User: The target is a DUF3710 domain-containing protein: MLLTDASEPRALRLDIGAATAGAAPAVTVEAVDGDRSWTLTAPVLTVEEATELAAWLAGLAGDLTLGADEWAALTFTEPVLSLSGRRIPGGGVEVRVAVLGMRAPGAPPGDTTDVVVGLRLTDEDVRDAAVALAGEAARRS

The starting design is a nanobody: QVQLVESGGGLVQAGGSLRLSCAASGFTGPIDETAWYRQAPGKEREWVAAISSANGKTKYADSVKGRFTISRDNAKNTVYLQMNSLKPEDTAVYYCYVLLHGGYWGQGTQVTVSA

Modelled complex:
Amino acid sequence: MLLTDASEPRALRLDIGAATAGAAPAVTVEAVDGDRSWTLTAPVLTVEEATELAAWLAGLAGDLTLGADEWAALTFTEPVLSLSGRRIPGGGVEVRVAVLGMRAPGAPPGDTTDVVVGLRLTDEDVRDAAVALAGEAARRS
Amino acid sequence: QVQLVESGGGLVQAGGSLRLSCAASGFTGPIDETAWYRQAPGKEREWVAAISSANGKTKYADSVKGRFTISRDNAKNTVYLQMNSLKPEDTAVYYCYVLLHGGYWGQGTQVTVSA
């Protein structure tokens, strides 16, 4: 799944790796802010939680009952990844993604940082990302 | 090392056309998105256009829609910005931005549109 800001040079990538039997899959998260980037690879979502994330994103793009100041939150069993989202006045979605313990390229072992990426997204891009993530989760089921 | 080479800037009269190029090299794997940004003197950098490799979708800022066309040559890893019906307010340094694993900026190319 790739979330790209509508106008700022910011993005979030989330890819679901293969799971071992009975274990949560390795999930790779990449955050991009201009020419800066950070990565984390860890079992931060179950396949079921990835499916929930996809549905939550699709709901933000389609749920016109949320007010402009109304934030929806999504958290998981592992508190490494968390999201909040709202409808933007005039259309589109704002999503904030917090990821704990990310690493910049070339960072020494144990040199981690917590990253928050704010993204303004079109409804179409959110729906496309939700479909892509749902497909990744289904392939890992 | 990722390298972006921008070209095609210059001086042109209002109503004229320019074609900007952004050639990318020094990486492995697919480009996810290429975008053009511009910065006029005394203004913040603003987004102009983008093209996605995943679905080929193009997007434009309202100020350039209908006048500018972004396109990609897959064989050359090059993205173009065709700028038609240029106006003095299009005067800026134009930057290529490439998203792959990480984000990368070009050095910029000057576009000057005289009245």

How does it sit?

Reply: All structures and binding changes here are computed predictions, with no laboratory measurement behind them. Numbering is sequential along each chain, not by an antibody scheme.

The binder's CDR3 lies against target strands bearing Leu2, Ala11, Arg13, Glu30 and Val32, and reaches the Gly34 loop. Framework residues Tyr37, Trp47 and Trp105 meet the target loop around Ser7 and Pro9. In CDR1, Asp32 pairs with target Arg13, while CDR2's Lys57 and Lys59 form salt bridges with a target helix at Glu124 and Asp125.

User: What happens in the first round, with the binder's Tyr97 to Val?

Reply: The predicted effect is strongly negative. This CDR3 tyrosine rests against target Pro9 and Gly34 and hydrogen-bonds to the Gly34 backbone. Valine, probably too short to reach and unable to make that bond, yields no reliable pose.

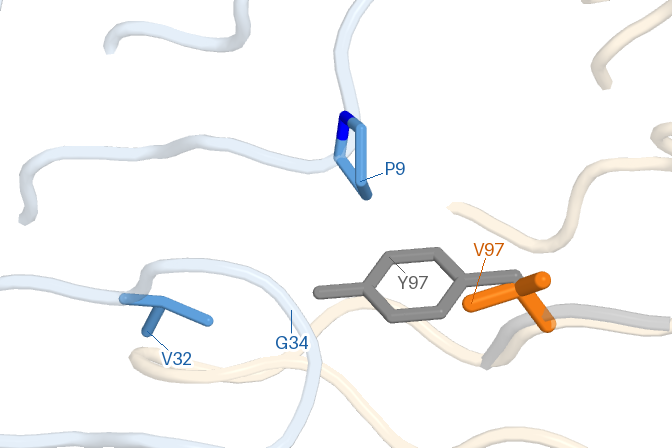
Tyr97 to Val is overlaid on the earlier pose near target Pro9, Val32 and Gly34, with the old side chain gray, the new one orange and target residues blue. Here and below, any dashes link polar atoms that lie close in one sampled model; the text counts only contacts that most of the models share.

User: And Gly102 to Ser, also in CDR3?

Reply: It scores far below the starting design. The glycine's backbone hydrogen-bonds to target Glu30, whereas the serine variant cannot be placed confidently. A side chain may crowd this spot or disfavor the loop's shape.

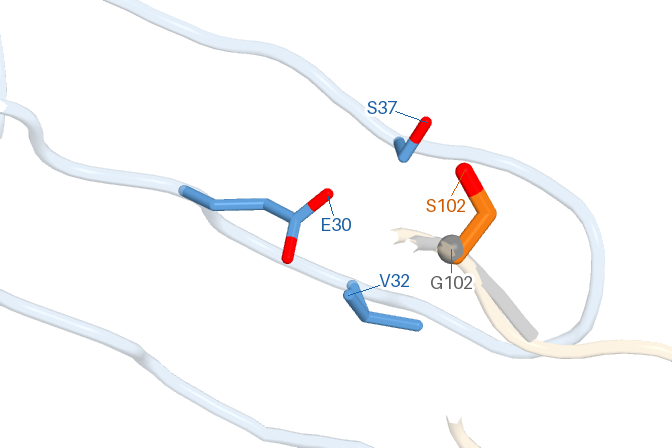
Gly102 to Ser is overlaid on the earlier pose beside target Glu30, Val32 and Ser37.

User: What about Leu99 to Phe?

Reply: The predicted effect is large and negative. This CDR3 leucine nestles among target Leu2, Ala11 and Val32. Phenylalanine is also hydrophobic but leaves the pose uncertain, suggesting its ring is too bulky.

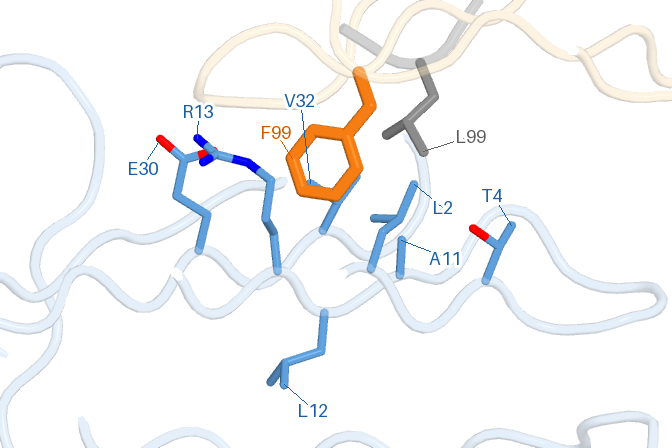
Leu99 to Phe is shown among target Leu2, Ala11, Arg13 and Val32.

User: How does Asp32 to His fare?

Reply: Far below the starting design, which remains the best design so far. The aspartate touches target Leu2 and forms a salt bridge with Arg13. Histidine lacks the negative charge, which may be why no dependable pose emerges.

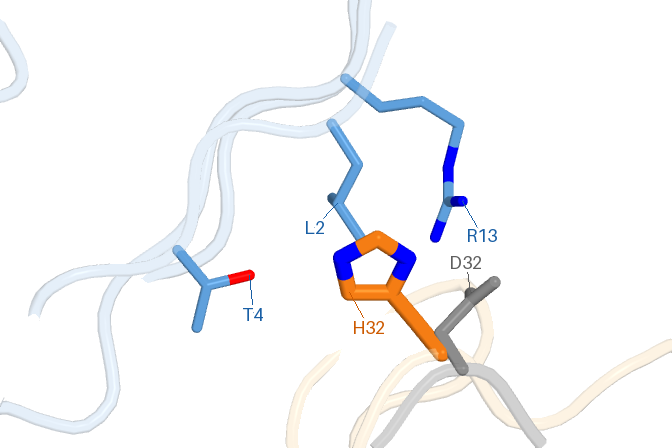
Asp32 to His is overlaid on the earlier pose near target Leu2, Thr4 and Arg13.

User: And His101 to Arg, in CDR3?

Reply: The predicted effect is positive, and Arg101 is carried forward. Histidine only grazes target Arg13 and Glu30. Arginine sits close to Arg13, an ordinarily unfavorable meeting of like charges, so the contacts do not explain the gain.

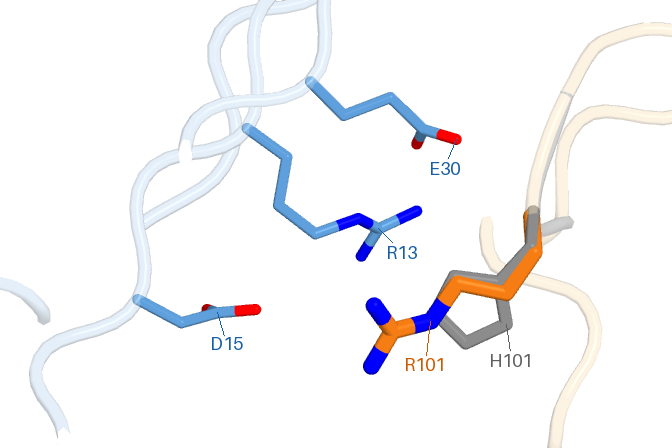
His101 to Arg is shown with target Arg13, Asp15 and Glu30.

User: What of Asp32 to Glu together with Tyr97 to His?

Reply: The pair scores far below the best design so far. Glu32 still touches target Leu2 but loses the Arg13 salt bridge. His97 keeps tyrosine's contacts, and binder Glu33 now leans on target Thr4. The lost bridge is a plausible cause, though neither substitution is isolated.

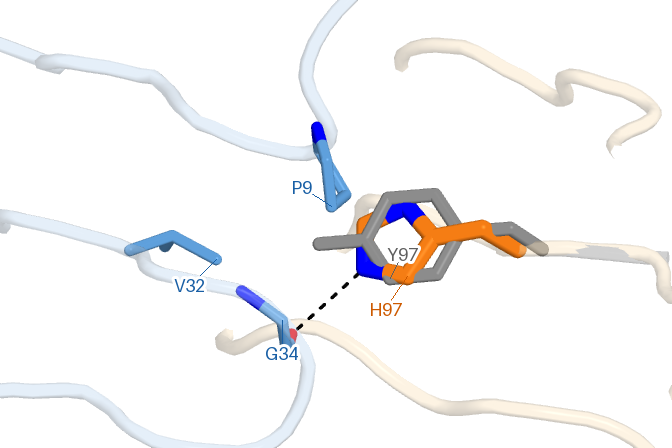
Tyr97 to His is shown near target Pro9, Val32 and Gly34.

User: And Glu33 to Leu with Leu100 to Lys?

Reply: Their predicted effect is negative. CDR1 position 33 only brushes target Thr4, before and after. Leu100's backbone hydrogen-bonds to target Arg13, whereas Lys100 makes no lasting contact. Charge repulsion might contribute, but either substitution could be responsible.

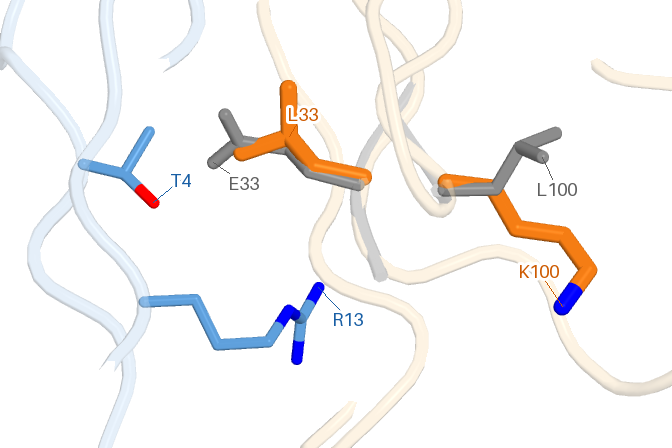
Leu100 to Lys and Glu33 to Leu are shown with target Thr4 and Arg13.

User: How about Lys57 to Arg with Leu100 to Gly?

Reply: This scores above the best design so far, and both are kept. In that design Lys57 pairs only with target Glu124. Arg57 lies against Glu124 and forms salt bridges with it, Asp125 and Asp128, its broad charged tip plausibly suiting the acidic cluster. Gly100 preserves the backbone bond to target Arg13. Their separate contributions are unknown.

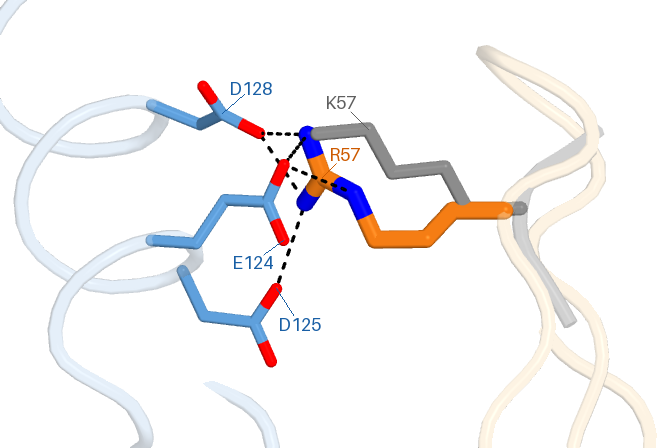
Lys57 to Arg is shown with target Glu124, Asp125 and Asp128.

User: What comes of Glu33 to Val with Ser52 to Tyr?

Reply: A strongly negative predicted effect. Glu33 scarcely meets target Thr4, and Ser52 in CDR2 has no consistent contact, yet the variant has no trustworthy pose. Tyrosine's bulk might interfere, but the contacts do not settle the cause.

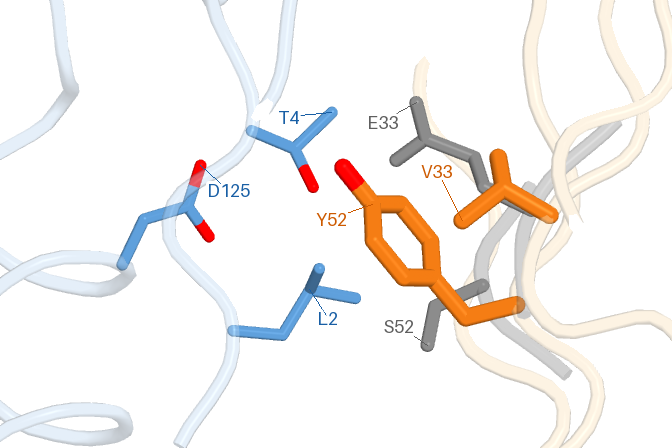
Glu33 to Val and Ser52 to Tyr are shown near target Leu2, Thr4 and Asp125.

User: And Gly100 to Leu with Gly103 to Thr?

Reply: They score far below the best design so far. Gly100 bonds to target Arg13 through its backbone, and Gly103 skims target Val32, Gly34 and Asp35. The variant's placement is unreliable. Earlier designs accommodate Leu100, so crowding by Thr103 seems likelier, though it is not tested alone.

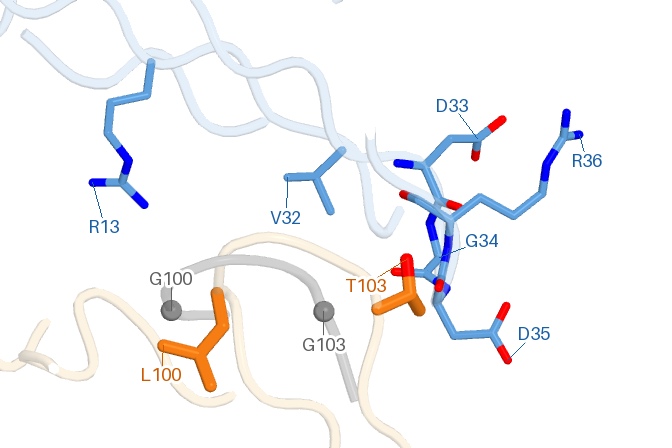
Gly103 to Thr and Gly100 to Leu are overlaid on the earlier pose near target Arg13, Val32, Gly34 and Asp35.

User: What does Asp32 to Asn do?

Reply: Its predicted effect is negative. Asparagine keeps the target Leu2 contact, but the Arg13 salt bridge becomes a hydrogen bond. The two side chains are nearly the same shape, which suggests the charge itself matters.

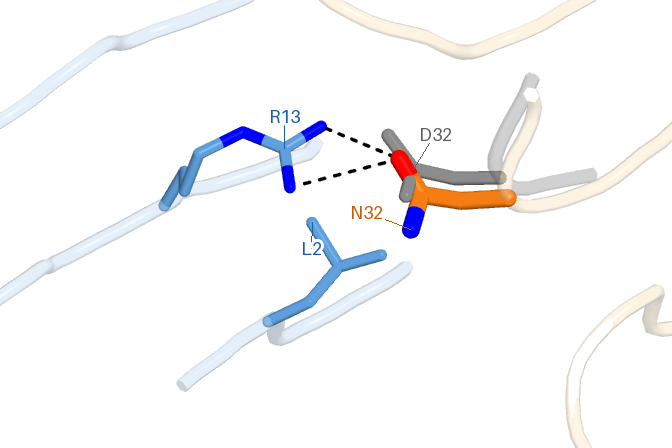
Asp32 to Asn is shown with target Leu2 and Arg13.

User: And Asp32 to Ala with Gly103 to Asp?

Reply: That variant lands far below the best design so far. No convincing pose emerges. Alanine cannot pair with target Arg13, and aspartate adds bulk and negative charge where glycine skims target Asp35. Either could account for the drop.

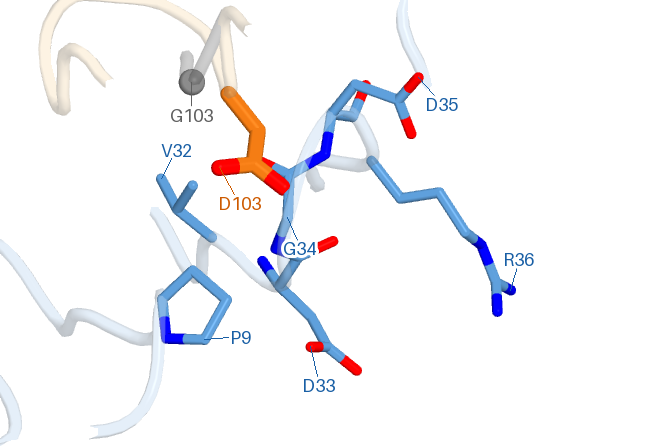
Gly103 to Asp is overlaid on the earlier pose near target Val32, Gly34 and Asp35.

User: What about Glu33 to Lys with Ser52 to Ile?

Reply: The predicted effect is positive, and both join the best design so far. Where glutamate only brushes target Thr4, Lys33 lies against it and hydrogen-bonds to it and to the Asp5 backbone. Ile52 touches Thr4 lightly, where serine has no regular contact. Binder Asn55 gains a hydrogen bond to target Asp128, while Arg57 loses its Glu124 salt bridge. Lysine's long hydrogen-bond donor plausibly suits this loop, but the credit belongs to the pair.

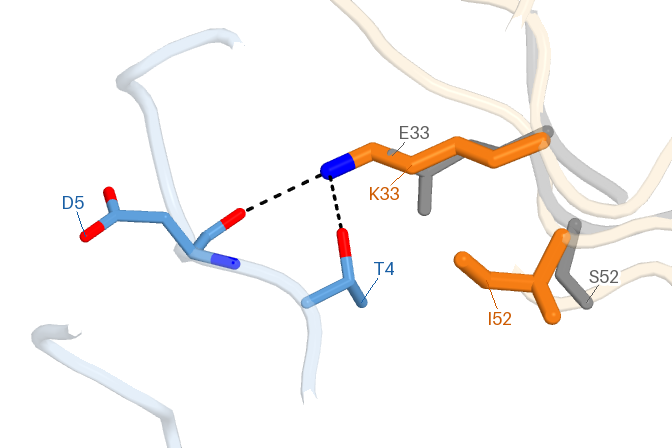
Glu33 to Lys and Ser52 to Ile are shown with target Thr4 and Asp5.

User: How do Asn55 to Tyr and Tyr97 to Leu fare?

Reply: Far below the best design so far. In CDR2, Tyr55 trades the hydrogen bond with target Asp128 for one to the Leu2 backbone, and rests against both residues. Leu97 keeps target Pro9 but loses Gly34. Binder Tyr37 and Trp105 gain bonds to the backbones of target Glu8 and Gly34, respectively. However, binder Asp32 and Leu99 both lose target Leu2, and Leu99 also loses Ala11. The new bonds apparently cannot offset the disrupted packing.

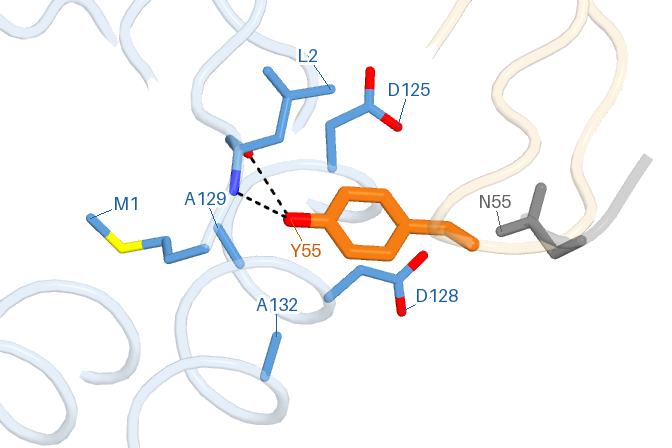
Asn55 to Tyr is shown near target Leu2, Asp125 and Asp128.

User: And Gly102 to His with Tyr104 to Asp?

Reply: The predicted effect is sharply negative. His102 loses the backbone bond to target Glu30 and merely grazes target Ser37. Asp104 gives up tyrosine's faint contact with target Gly34, and binder Leu99 loses target Leu2. This fits a need for glycine at 102, although Asp104 may contribute.

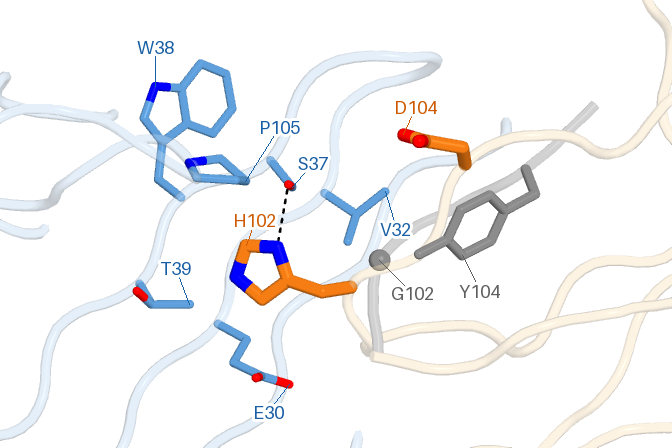
Gly102 to His and Tyr104 to Asp are shown near target Glu30, Val32 and Ser37.

User: What about Tyr97 to Arg with Gly102 to Ser?

Reply: It scores far below the best design so far. The pose becomes too uncertain to describe, leaving no assurance of the contacts with target Pro9, Gly34 and Glu30. Ser102 alone already causes a large drop, so arginine's share is unclear.

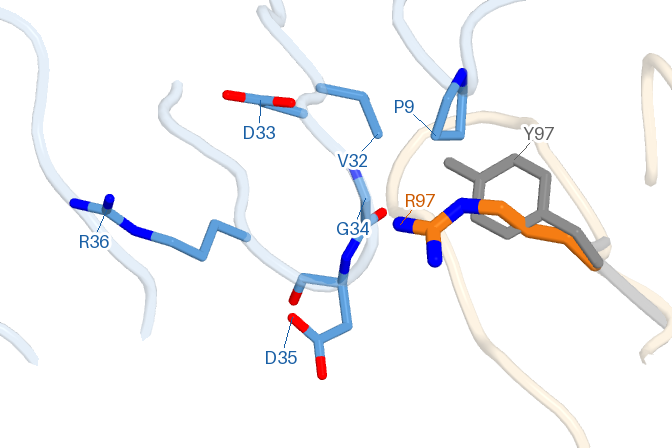
Tyr97 to Arg is overlaid on the earlier pose near target Pro9, Gly34 and Asp35.

User: Which design is best overall, and what does this target want?

Reply: The best combines Glu33 to Lys, Ser52 to Ile, Lys57 to Arg, Leu100 to Gly and His101 to Arg. It scores far above the start, with a confidently predicted interface.

Its sequence is: QVQLVESGGGLVQAGGSLRLSCAASGFTGPIDKTAWYRQAPGKEREWVAAIISANGRTKYADSVKGRFTISRDNAKNTVYLQMNSLKPEDTAVYYCYVLGRGGYWGQGTQVTVSA

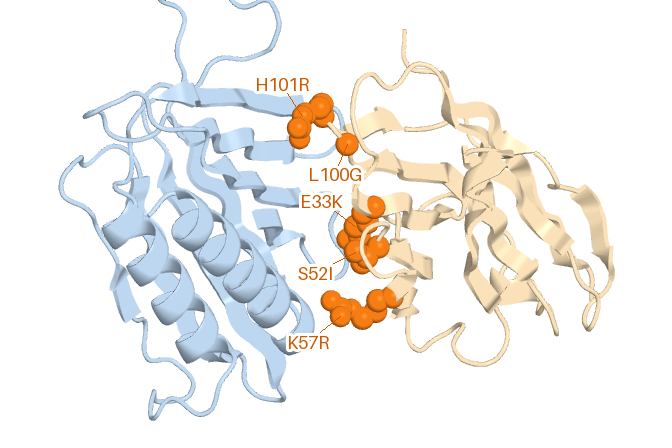
The whole final complex shows the target in pale blue, the binder in pale orange and side chains that differ from the start as orange spheres.

The predictions favor a closely fitted CDR3: Tyr97 against target Pro9 and Gly34, Leu99 among target Leu2, Ala11 and Val32, and backbone bonds from Gly100 and Gly102 to target Arg13 and Glu30. Arg101 is favored for unclear reasons. Binder Asp32 supplies a short, negative partner for Arg13, while the framework aromatics Tyr37, Trp47 and Trp105 cover the target's Ser7 and Pro9 loop.

Elsewhere, the predictions favor positive charges and hydrogen-bond donors: Arg57, Lys59 and Asn55 facing the target's acidic helix, and Lys33, accompanied by Ile52, reaching target Thr4 and Asp5.

They disfavor replacing binder Asp32 or Tyr97, enlarging Leu99, or giving Gly102 a side chain. Gly103 also seems best left alone, though that evidence comes only from paired substitutions.